# Interface chemistry of an antibody Fv designed against catechol 2,3-dioxygenase

The target is a Bacillales protein annotated as catechol 2,3-dioxygenase, possibly a single domain of it. The site spans two helices and the neighbouring strands and loops, where acidic side chains mix with hydrophobic and basic ones.

Target sequence: MIDLERLNHLTVATRNLDEAKHFYSEVLRFKELARPPFKSKGVWYDLGEQQLHVVENPYSETLRANGINSLEGHFSIWVKSYGKTLQWLEEAGIEYEAEPDSAAGFSQIYILDRDNNVIEFAAQSKN

Starting Fv: VH: QVQLVQSGAEVKKPGASVKVSCKAFGYNFTRRKIHWVRQAPGQGLEWVGWINPKSGKTNYAQKFQGRVTMTRDTSISTAYMELSRLRSDDTAVYYCARYNYFITALDIWGQGTMVTVSS VL: DIQMTQSPSSVSASVGDRVTIACRASESIDSRLNWYQQRPGKAPQLLIYAAYRLHSGVPSRFSGSGSGTDFTLTINSLQPEDFATYYCQQYAKPPWTFGGGTKLEIK

Predicted starting complex, target first:
């Protein structure tokens, strides 16, 4: 039996690392982590208990051409406030789709990064 | 291929109104804010405000609050800026520009619309 | 409102020269600054975003630097097409404001 412990990290691909770094670091305000000197280009971000890894790979088969779709492969990050997250996205002018009353019992907000990777923000309350 | 095309030049008298249009091509119009920026002859750039084409929500510089109205028609991918109670110092080229939030900048600009206000 | 002050207001230079243009914000804007180029009779075009990141298709002779309140645009080895007016623009907080512009003229 595979004896699972916990999620270690998530990886997404980008066509352009400089643009991805601007979006994740400056627009979303994710905290960069020190990354080992791999030969590949990338950046690591702190998601609390896990890490997001962004790798420059313009030929990745996971790169998509299309919009926000919760049925696409994605990752979800807990946020403390649904309302404050929405307000922040509105002020930043970021396109989103919101589901305040999902069947899963928490609120959901979906955005895209520059490479159409789907990012979910999940909140326990609608506040 | 991605472009913004604005309506033609306007000549108006003080006290009148003008409505400038900005039609978007080559991208999903509702997914990006449209900013309006003006430039008086021989002068610099001045931010007027923005509209979110999806929601219709707007934000205006205080200088224009009460005189400017920004609207859109999503069925024809067109944004509008209307300025009322025109004064001679409203004479300017009016630009629409697309906000690209991935790079936090105005990445596509319309060609500009000259609005001349003269008695 | 955040005031943006550009200097000089104009500069004369020759093809091949190195030119620097300064932009100062009235309060810290971190790196939330863009640079635009406006050729005579044309709409502005984006050159640099986030103080130092080169926009797609912009020649590498352009570079930006600075953070906080003091920013610089540098053009190395000036070309004939670079004679234009340059504007900085802050996006730290509304209203978004532009510098007064720097006109770069051929000597």
């Amino acid at each position: 039996m595979i004896d699972l412990e916990r999620l270690n990290h998530l990886t997404v691909a980008t066509r352009n690392l400089d643009e991805a770094k601007h979006f994740y670091s400056e627009v979303l305000r994710f905290k960069e982590l020190a990354r080992p000197p791999f030969k590949s280009k990338g950046v690591w971000y702190d998601l609390g208990e896990q890490q997001l890894h962004v790798v420059e790979n313009p030929y990745s088969e996971t790169l998509r051409a299309n919009g926000i779709n919760s049925l696409e492969g994605h990752f979800s990050i807990w946020v403390k406030s649904y309302g404050k997250t929405l307000q922040w996205l509105e002020e930043a002018g970021i396109e989103y789709e919101a589901e305040p009353d999902s069947a899963a019992g928490f609120s959901q907000i979906y955005i895209l990064d520059r490479d159409n990777n789907v990012i979910e923000f999940a909140a326990q309350s609608k506040n | 291929q991605v472009q913004l095309v604005q309506s033609g030049a306007e000549v108006k008298k003080p006290g009148a109104s003008v409505k400038v249009s900005c039609k978007a091509f080559g991208y999903n119009f509702t997914r990006r804010k449209i900013h309006w920026v003006r430039q008086a002859p021989g002068q610099g750039l001045e931010w007027v405000g923005w509209i979110n084409p999806k929601s219709g929500k707007t934000n205006y510089a205080q200088k224009f609050q009460g005189r400017v109205t920004m609207t859109r028609d999503t069925s024809i991918s067109t944004a509008y800026m209307e300025l009322s109670r025109l004064r001679s110092d409203d004479t300017a080229v009016y630009y629409c520009a697309r906000y690209n939030y991935f790079i936090t900048a105005l990445d596509i600009w319309g060609q500009g619309t000259m609005v001349t206000v003269s008695s | 409102d955040i005031q943006m002050t550009q200097s000089p207001s104009s500069v004369s230079a020759s093809v091949g020269d190195r030119v620097t243009i300064a932009c100062r914000a009235s309060e810290s804007i971190d790196s939330r600054l863009n640079w635009y180029q406006q050729r005579p009779g044309k709409a502005p075009q984006l050159l640099i975003y986030a103080a130092y990141r080169l926009h797609s298709g912009v020649p590498s002779r352009f570079s930006g630097s600075g953070s906080g309140t003091d920013f610089t645009l540098t053009i190395n080895s000036l070309q004939p097409e670079d004679f234009a007016t340059y504007y900085c623009q802050q996006y730290a907080k509304p209203p978004w404001t532009f510098g007064g512009g720097t006109k770069l003229e051929i000597k």

All structures and binding outcomes here are computed predictions, not measurements. Numbering is sequential along each chain; binder residues are marked heavy or light, and unmarked residues belong to the target. Each mutant is built on and compared with the incumbent, the best design so far.

## 1. Heavy Y101P

Heavy Y101, in CDR-H3, lies against target F23, G93, I94 and E95. The predicted effect of proline on binding is favorable, and the mutation is kept. Proline contacts only G93, so the benefit may come from stiffening the loop.

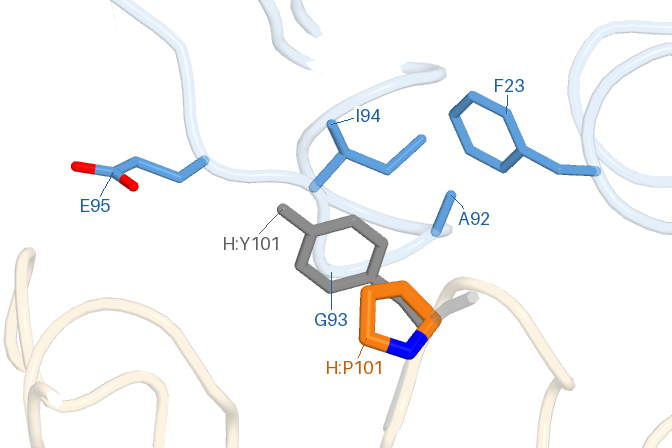
Heavy Y101P near F23 and A92 to E95, with the old side chain gray, the new one orange and target residues blue. Here and below, any dashes link polar atoms that lie close in one sampled model; the description keeps to bonds found in a majority of the models.

## 2. Heavy F102V

Heavy F102, next along the loop, rests against target F23, D113 and R114. With valine, the binder is predicted to bind far less tightly, and the incumbent stands. No reliable pose emerges, so the new contacts are unknown; valine is plausibly too short to replace the ring.

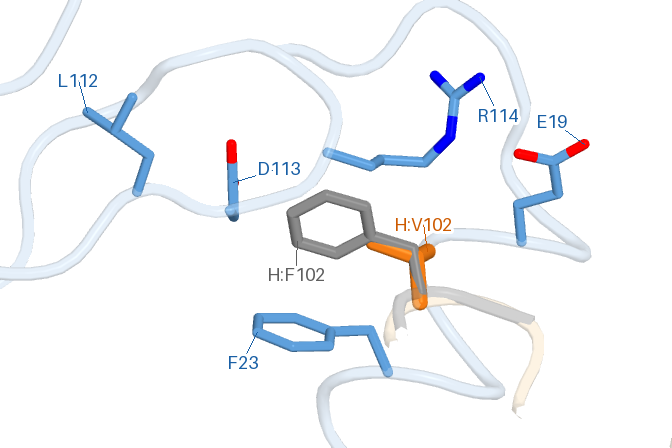
Heavy F102V, overlaid on the earlier pose, near target F23, D113 and R114.

## 3. Heavy K57R/N100D

Neither heavy K57 (CDR-H2) nor heavy N100 (CDR-H3) touches the target consistently. Calculations indicate that the pair favors complex formation, and both are carried forward. Heavy D100 forms a salt bridge with R114, while heavy R57 grazes E90. The bridge may outweigh a new like-charge approach of heavy R32 to R114, but neither mutation is tested alone.

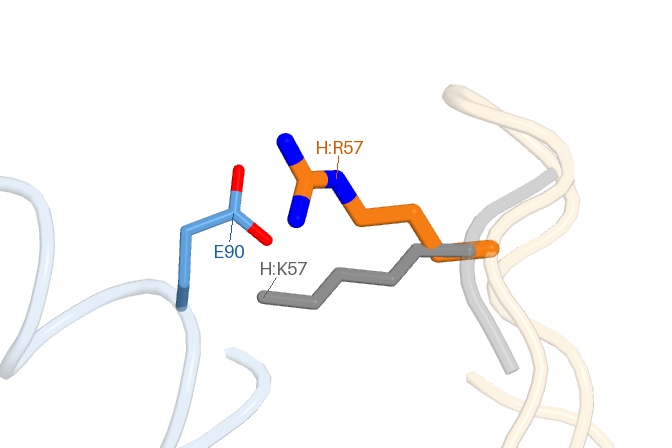
Heavy K57R beside target E90.

## 4. Heavy K33Q/F102Y/I103V

Heavy K33 (CDR-H1) hydrogen-bonds to the E90 backbone and contacts G93. In CDR-H3, heavy F102 meets F23 and L112 to R114, and heavy I103 meets E19. In the model, this combination seems favorable to binding, and the mutant becomes the incumbent.

Heavy Q33 preserves the lysine's contacts, heavy Y102 adds hydrogen bonds to the L112 backbone and from its own backbone to R114, and heavy V103 brushes H22 and R114. Elsewhere, heavy W50 reaches E91, and hydrogen bonds link heavy S55 to E90 and light Y49 to R114. Heavy R32 no longer crowds R114, though the salt bridges from heavy K54 to E95 and heavy D100 to R114 disappear. The interface appears to resettle, and no single mutation can take the credit.

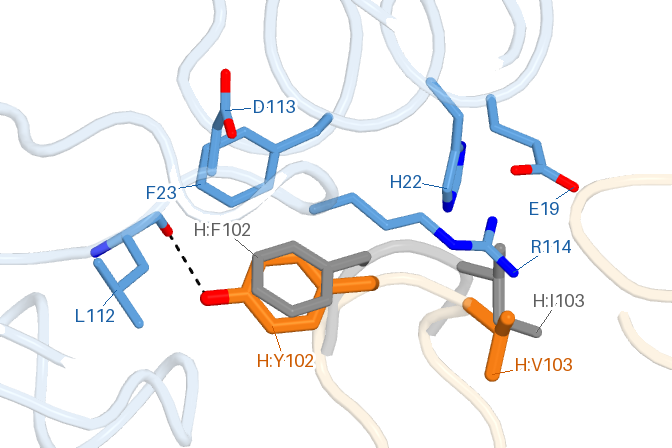
Heavy F102Y/I103V among target E19, H22, F23 and L112 to R114.

## 5. Heavy R57Y

Heavy R57 now leans on target E90. The predicted outcome of tyrosine is no real change in binding, so arginine stays. The ring makes the same contact, suggesting that positive charge is dispensable here.

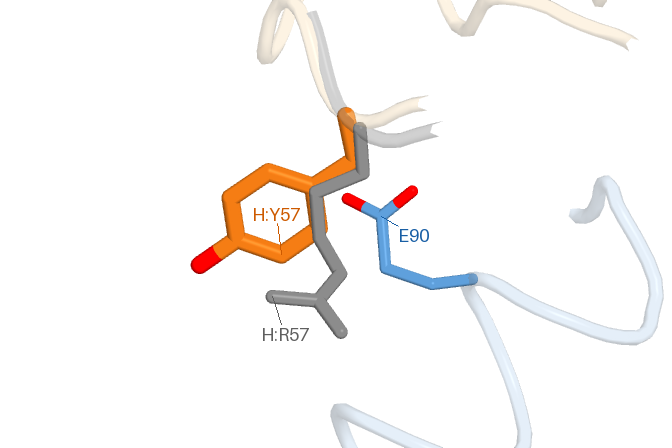
Heavy R57Y beside target E90.

## 6. Heavy R32Y/K54Y and light R53K

Heavy R32 (CDR-H1) skims E95, and heavy K54 (CDR-H2) bonds to the Y96 backbone and pairs with E97. Light R53 (CDR-L2) hydrogen-bonds to the D18 backbone and lies against H22. The model estimates that these mutations greatly diminish binding, and they are discarded. Heavy Y32 has no stable contact, heavy Y54 only grazes Y96, and light K53 retains just H22. Lost polar interactions probably account for the drop, though the cost cannot be apportioned.

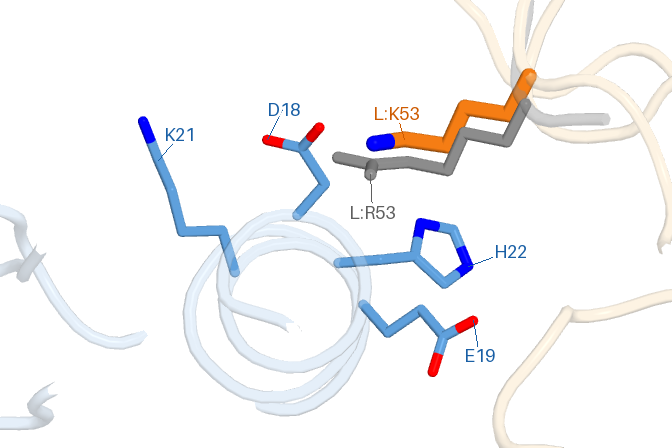
Light R53K near target D18, E19, K21 and H22.

## 7. Heavy R57K/Y102F

Heavy R57 contacts E90, while heavy Y102 covers F23 and L112 to R114, hydrogen-bonding to L112 and R114. The computed effect of reverting both is neutral, and the incumbent remains. Lysine still meets E90, and phenylalanine keeps F23, D113 and R114. The hydrogen bonds vanish, as does the contact of heavy W50 with E91, suggesting that the ring matters more than its hydroxyl.

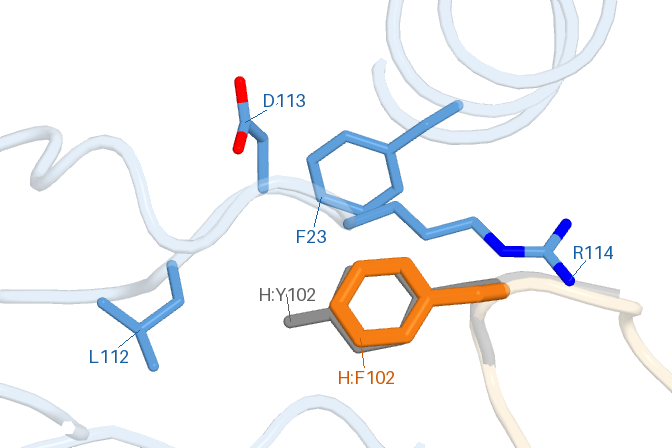
Heavy Y102F against target F23 and L112 to R114.

## 8. Light R53Y

Light R53 engages H22 and the backbone of D18. With tyrosine, the modelled binder appears to bind less tightly, so arginine is retained. Tyrosine scarcely reaches H22 and loses the D18 bond, which probably requires arginine's long, flexible hydrogen-bond donor.

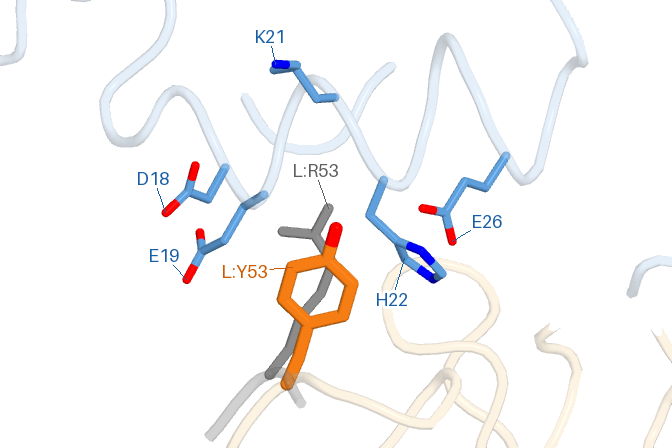
Light R53Y near target D18, H22 and E26.

## 9. Heavy Y102L

Heavy Y102 occupies the patch formed by F23 and L112 to R114. Calculations indicate that leucine strongly disfavors complex formation, and it is rejected. It contacts only F23 and R114, without hydrogen bonds. Taken with valine, this suggests that hydrophobicity is insufficient and the patch prefers a broad, flat ring.

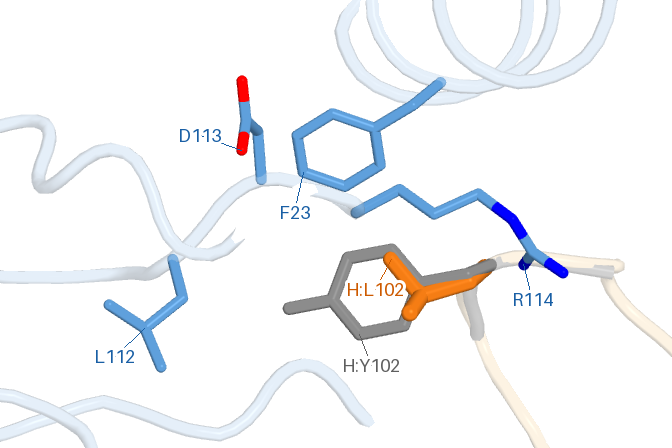
Heavy Y102L against target F23 and L112 to R114.

## 10. Heavy Y102F and light R53A

Heavy Y102 hydrogen-bonds to L112 and R114, and light R53 holds D18 and H22. Placed in the incumbent, the pair seems unfavorable to predicted binding and is dropped. Phenylalanine preserves the packing without the bonds, while alanine has no lasting contact. Heavy W50 also loses E91, and light Y49 its bond to R114. Since mutant 7 tolerates phenylalanine, the alanine is the likelier cause.

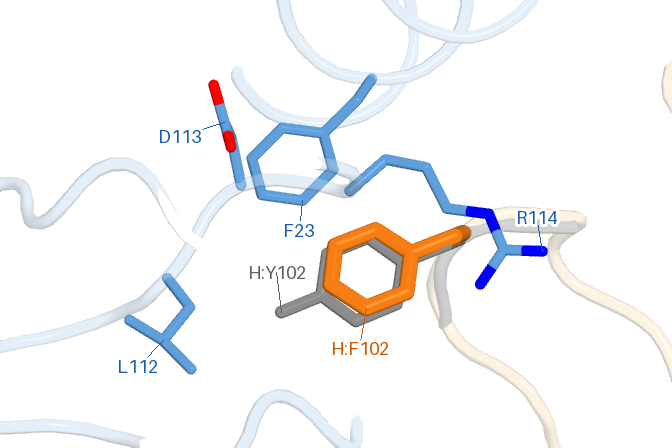
Heavy Y102F beside target F23, L112, D113 and R114.

## 11. Light P94T

Light P94, in CDR-L3, makes no persistent target contact. The computed outcome of threonine is essentially unchanged binding, and proline stays. Threonine also fails to engage the target, which probably explains the indifference.

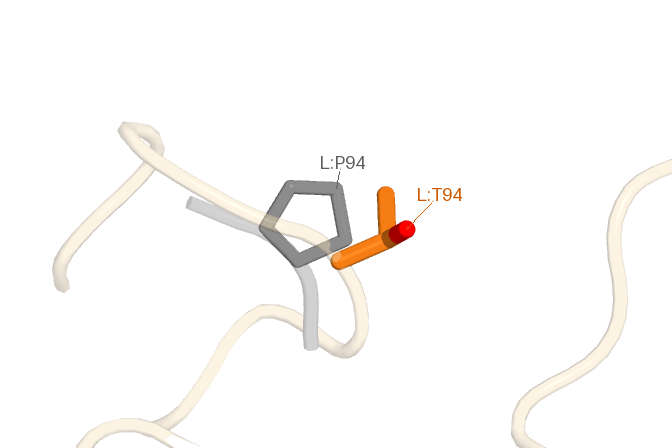
Light P94T, with no target residue close enough to draw.

## 12. Heavy R31Y/W50H and light Y49W

Heavy R31 (CDR-H1) forms a salt bridge with E95, and heavy W50 (CDR-H2) contacts E91. Light Y49, a framework residue, touches H22 and bonds to R114. The model estimates sharply diminished binding, and the incumbent holds.

Heavy Y31 still touches E95 but trades the bridge for a hydrogen bond to E97. Heavy H50 disengages, and light W49 meets E19 and H22 without bonding to R114. Light R32 gains a salt bridge with E26, light R53 shifts its packing from H22 to D18, and heavy Y102 loses its backbone bond to R114. The new contacts seemingly cannot repay the losses, although no mutation is isolated.

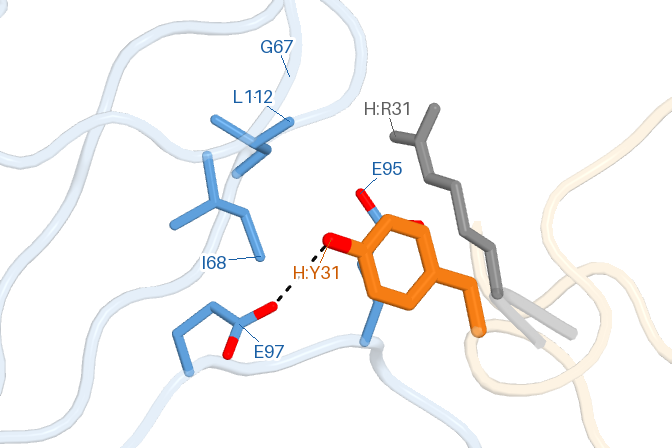
Heavy R31Y near target G67, I68, E95, E97 and L112.

## 13. Heavy S55E

Heavy S55, in CDR-H2, hydrogen-bonds to E90. The predicted effect of glutamate is detrimental, so serine remains. The mutation replaces that bond with a negative charge beside E90, making repulsion the likely cause.

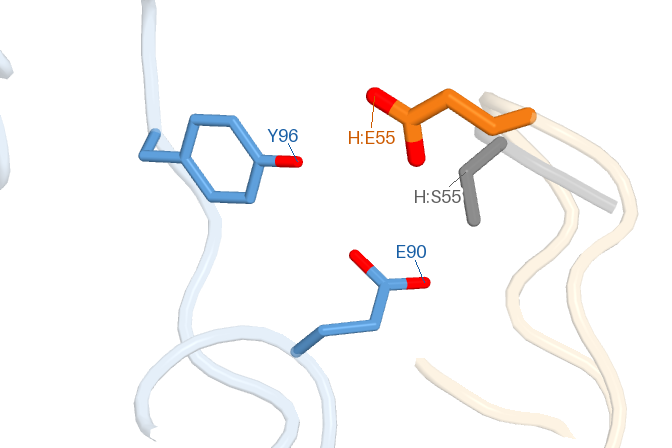
Heavy S55E near target E90 and Y96.

## 14. Light S31T

Light S31, in CDR-L1, lightly touches E26. With threonine, the binder is expected to bind about as tightly, and the incumbent is unchanged. The contact remains marginal, presumably leaving the added methyl group little to do.

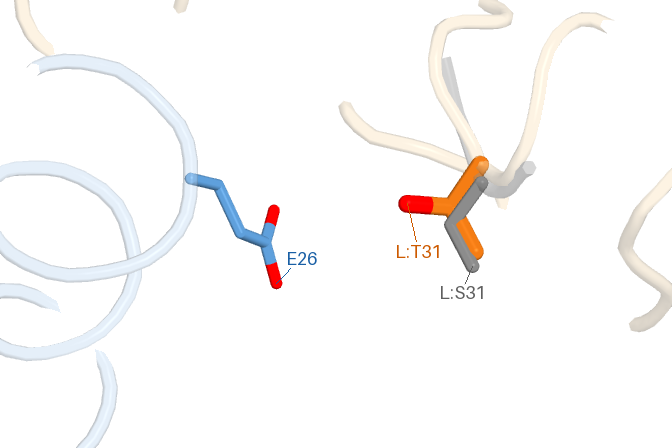
Light S31T beside target E26.

## 15. Heavy P101Y

Heavy P101 now rests on G93 and I94. Calculations indicate that restoring tyrosine disfavors complex formation, so proline is kept. Tyrosine adds F23 and E95, while neighbouring heavy Y102 exchanges its backbone bond to R114 for a bond to the D113 backbone. As in mutant 1, broader contact fares worse, hinting that loop shape matters more.

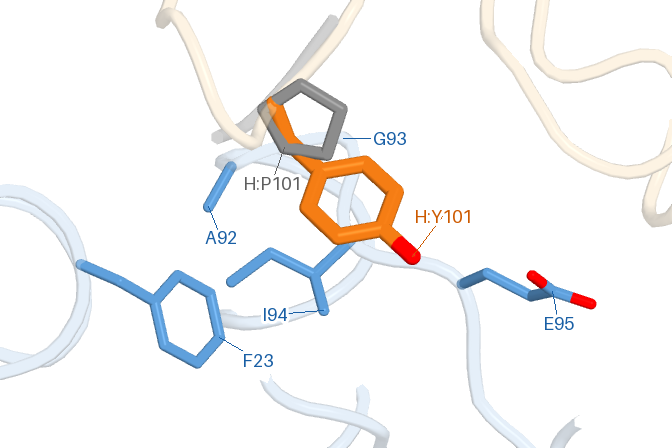
Heavy P101Y near target F23 and A92 to E95.

## 16. Heavy R31K

Heavy R31 lies along E95 and pairs with its charge. Lysine seems inconsequential for modelled binding and is not adopted. It keeps the packing without the salt bridge, so that bridge appears dispensable and is unlikely to explain mutant 12 alone.

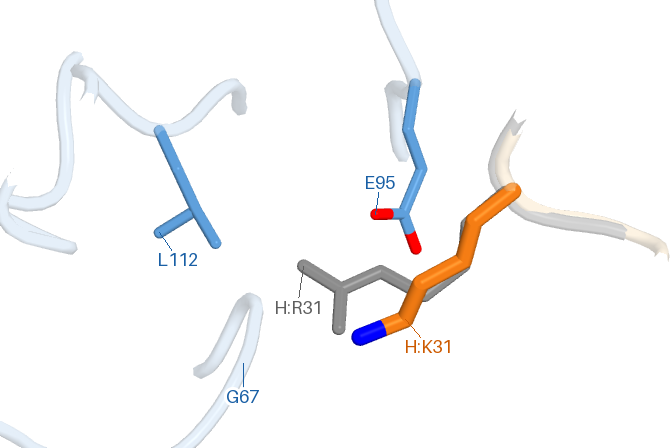
Heavy R31K near target G67, E95 and L112.

## The resulting design and the target's preferences

The best design is mutant 4, which carries heavy K33Q/K57R/N100D/Y101P/F102Y/I103V with an unchanged light chain. Its interface is modelled with confidence, and it is predicted to bind far better than the starting Fv.

Final Fv: VH: QVQLVQSGAEVKKPGASVKVSCKAFGYNFTRRQIHWVRQAPGQGLEWVGWINPKSGRTNYAQKFQGRVTMTRDTSISTAYMELSRLRSDDTAVYYCARYDPYVTALDIWGQGTMVTVSS VL: DIQMTQSPSSVSASVGDRVTIACRASESIDSRLNWYQQRPGKAPQLLIYAAYRLHSGVPSRFSGSGSGTDFTLTINSLQPEDFATYYCQQYAKPPWTFGGGTKLEIK

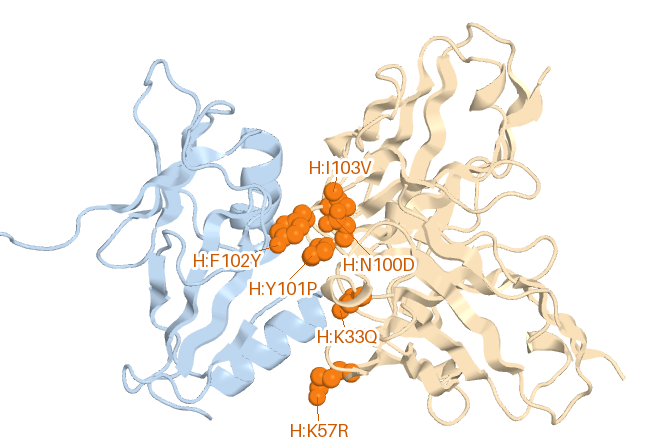
The final complex, with the target pale blue, the binder pale orange and side chains that differ from the start as orange spheres.

The predictions favor a CDR-H3 with proline at heavy 101, over target G93 and I94, and tyrosine or phenylalanine at heavy 102, against F23 and L112 to R114. On either side, they favor arginine at light 53 for D18 and H22, and a small hydrogen-bond donor at heavy 55 for E90. Heavy W50, heavy K54 and light Y49 also look worth preserving, although they are changed only in combinations. Heavy 57, light 31 and light 94 tolerate the substitutions tried, and heavy 31 accepts lysine.

The predictions disfavor aliphatic replacements at heavy 102, tyrosine at heavy 101, replacing light R53, and an acidic side chain facing E90.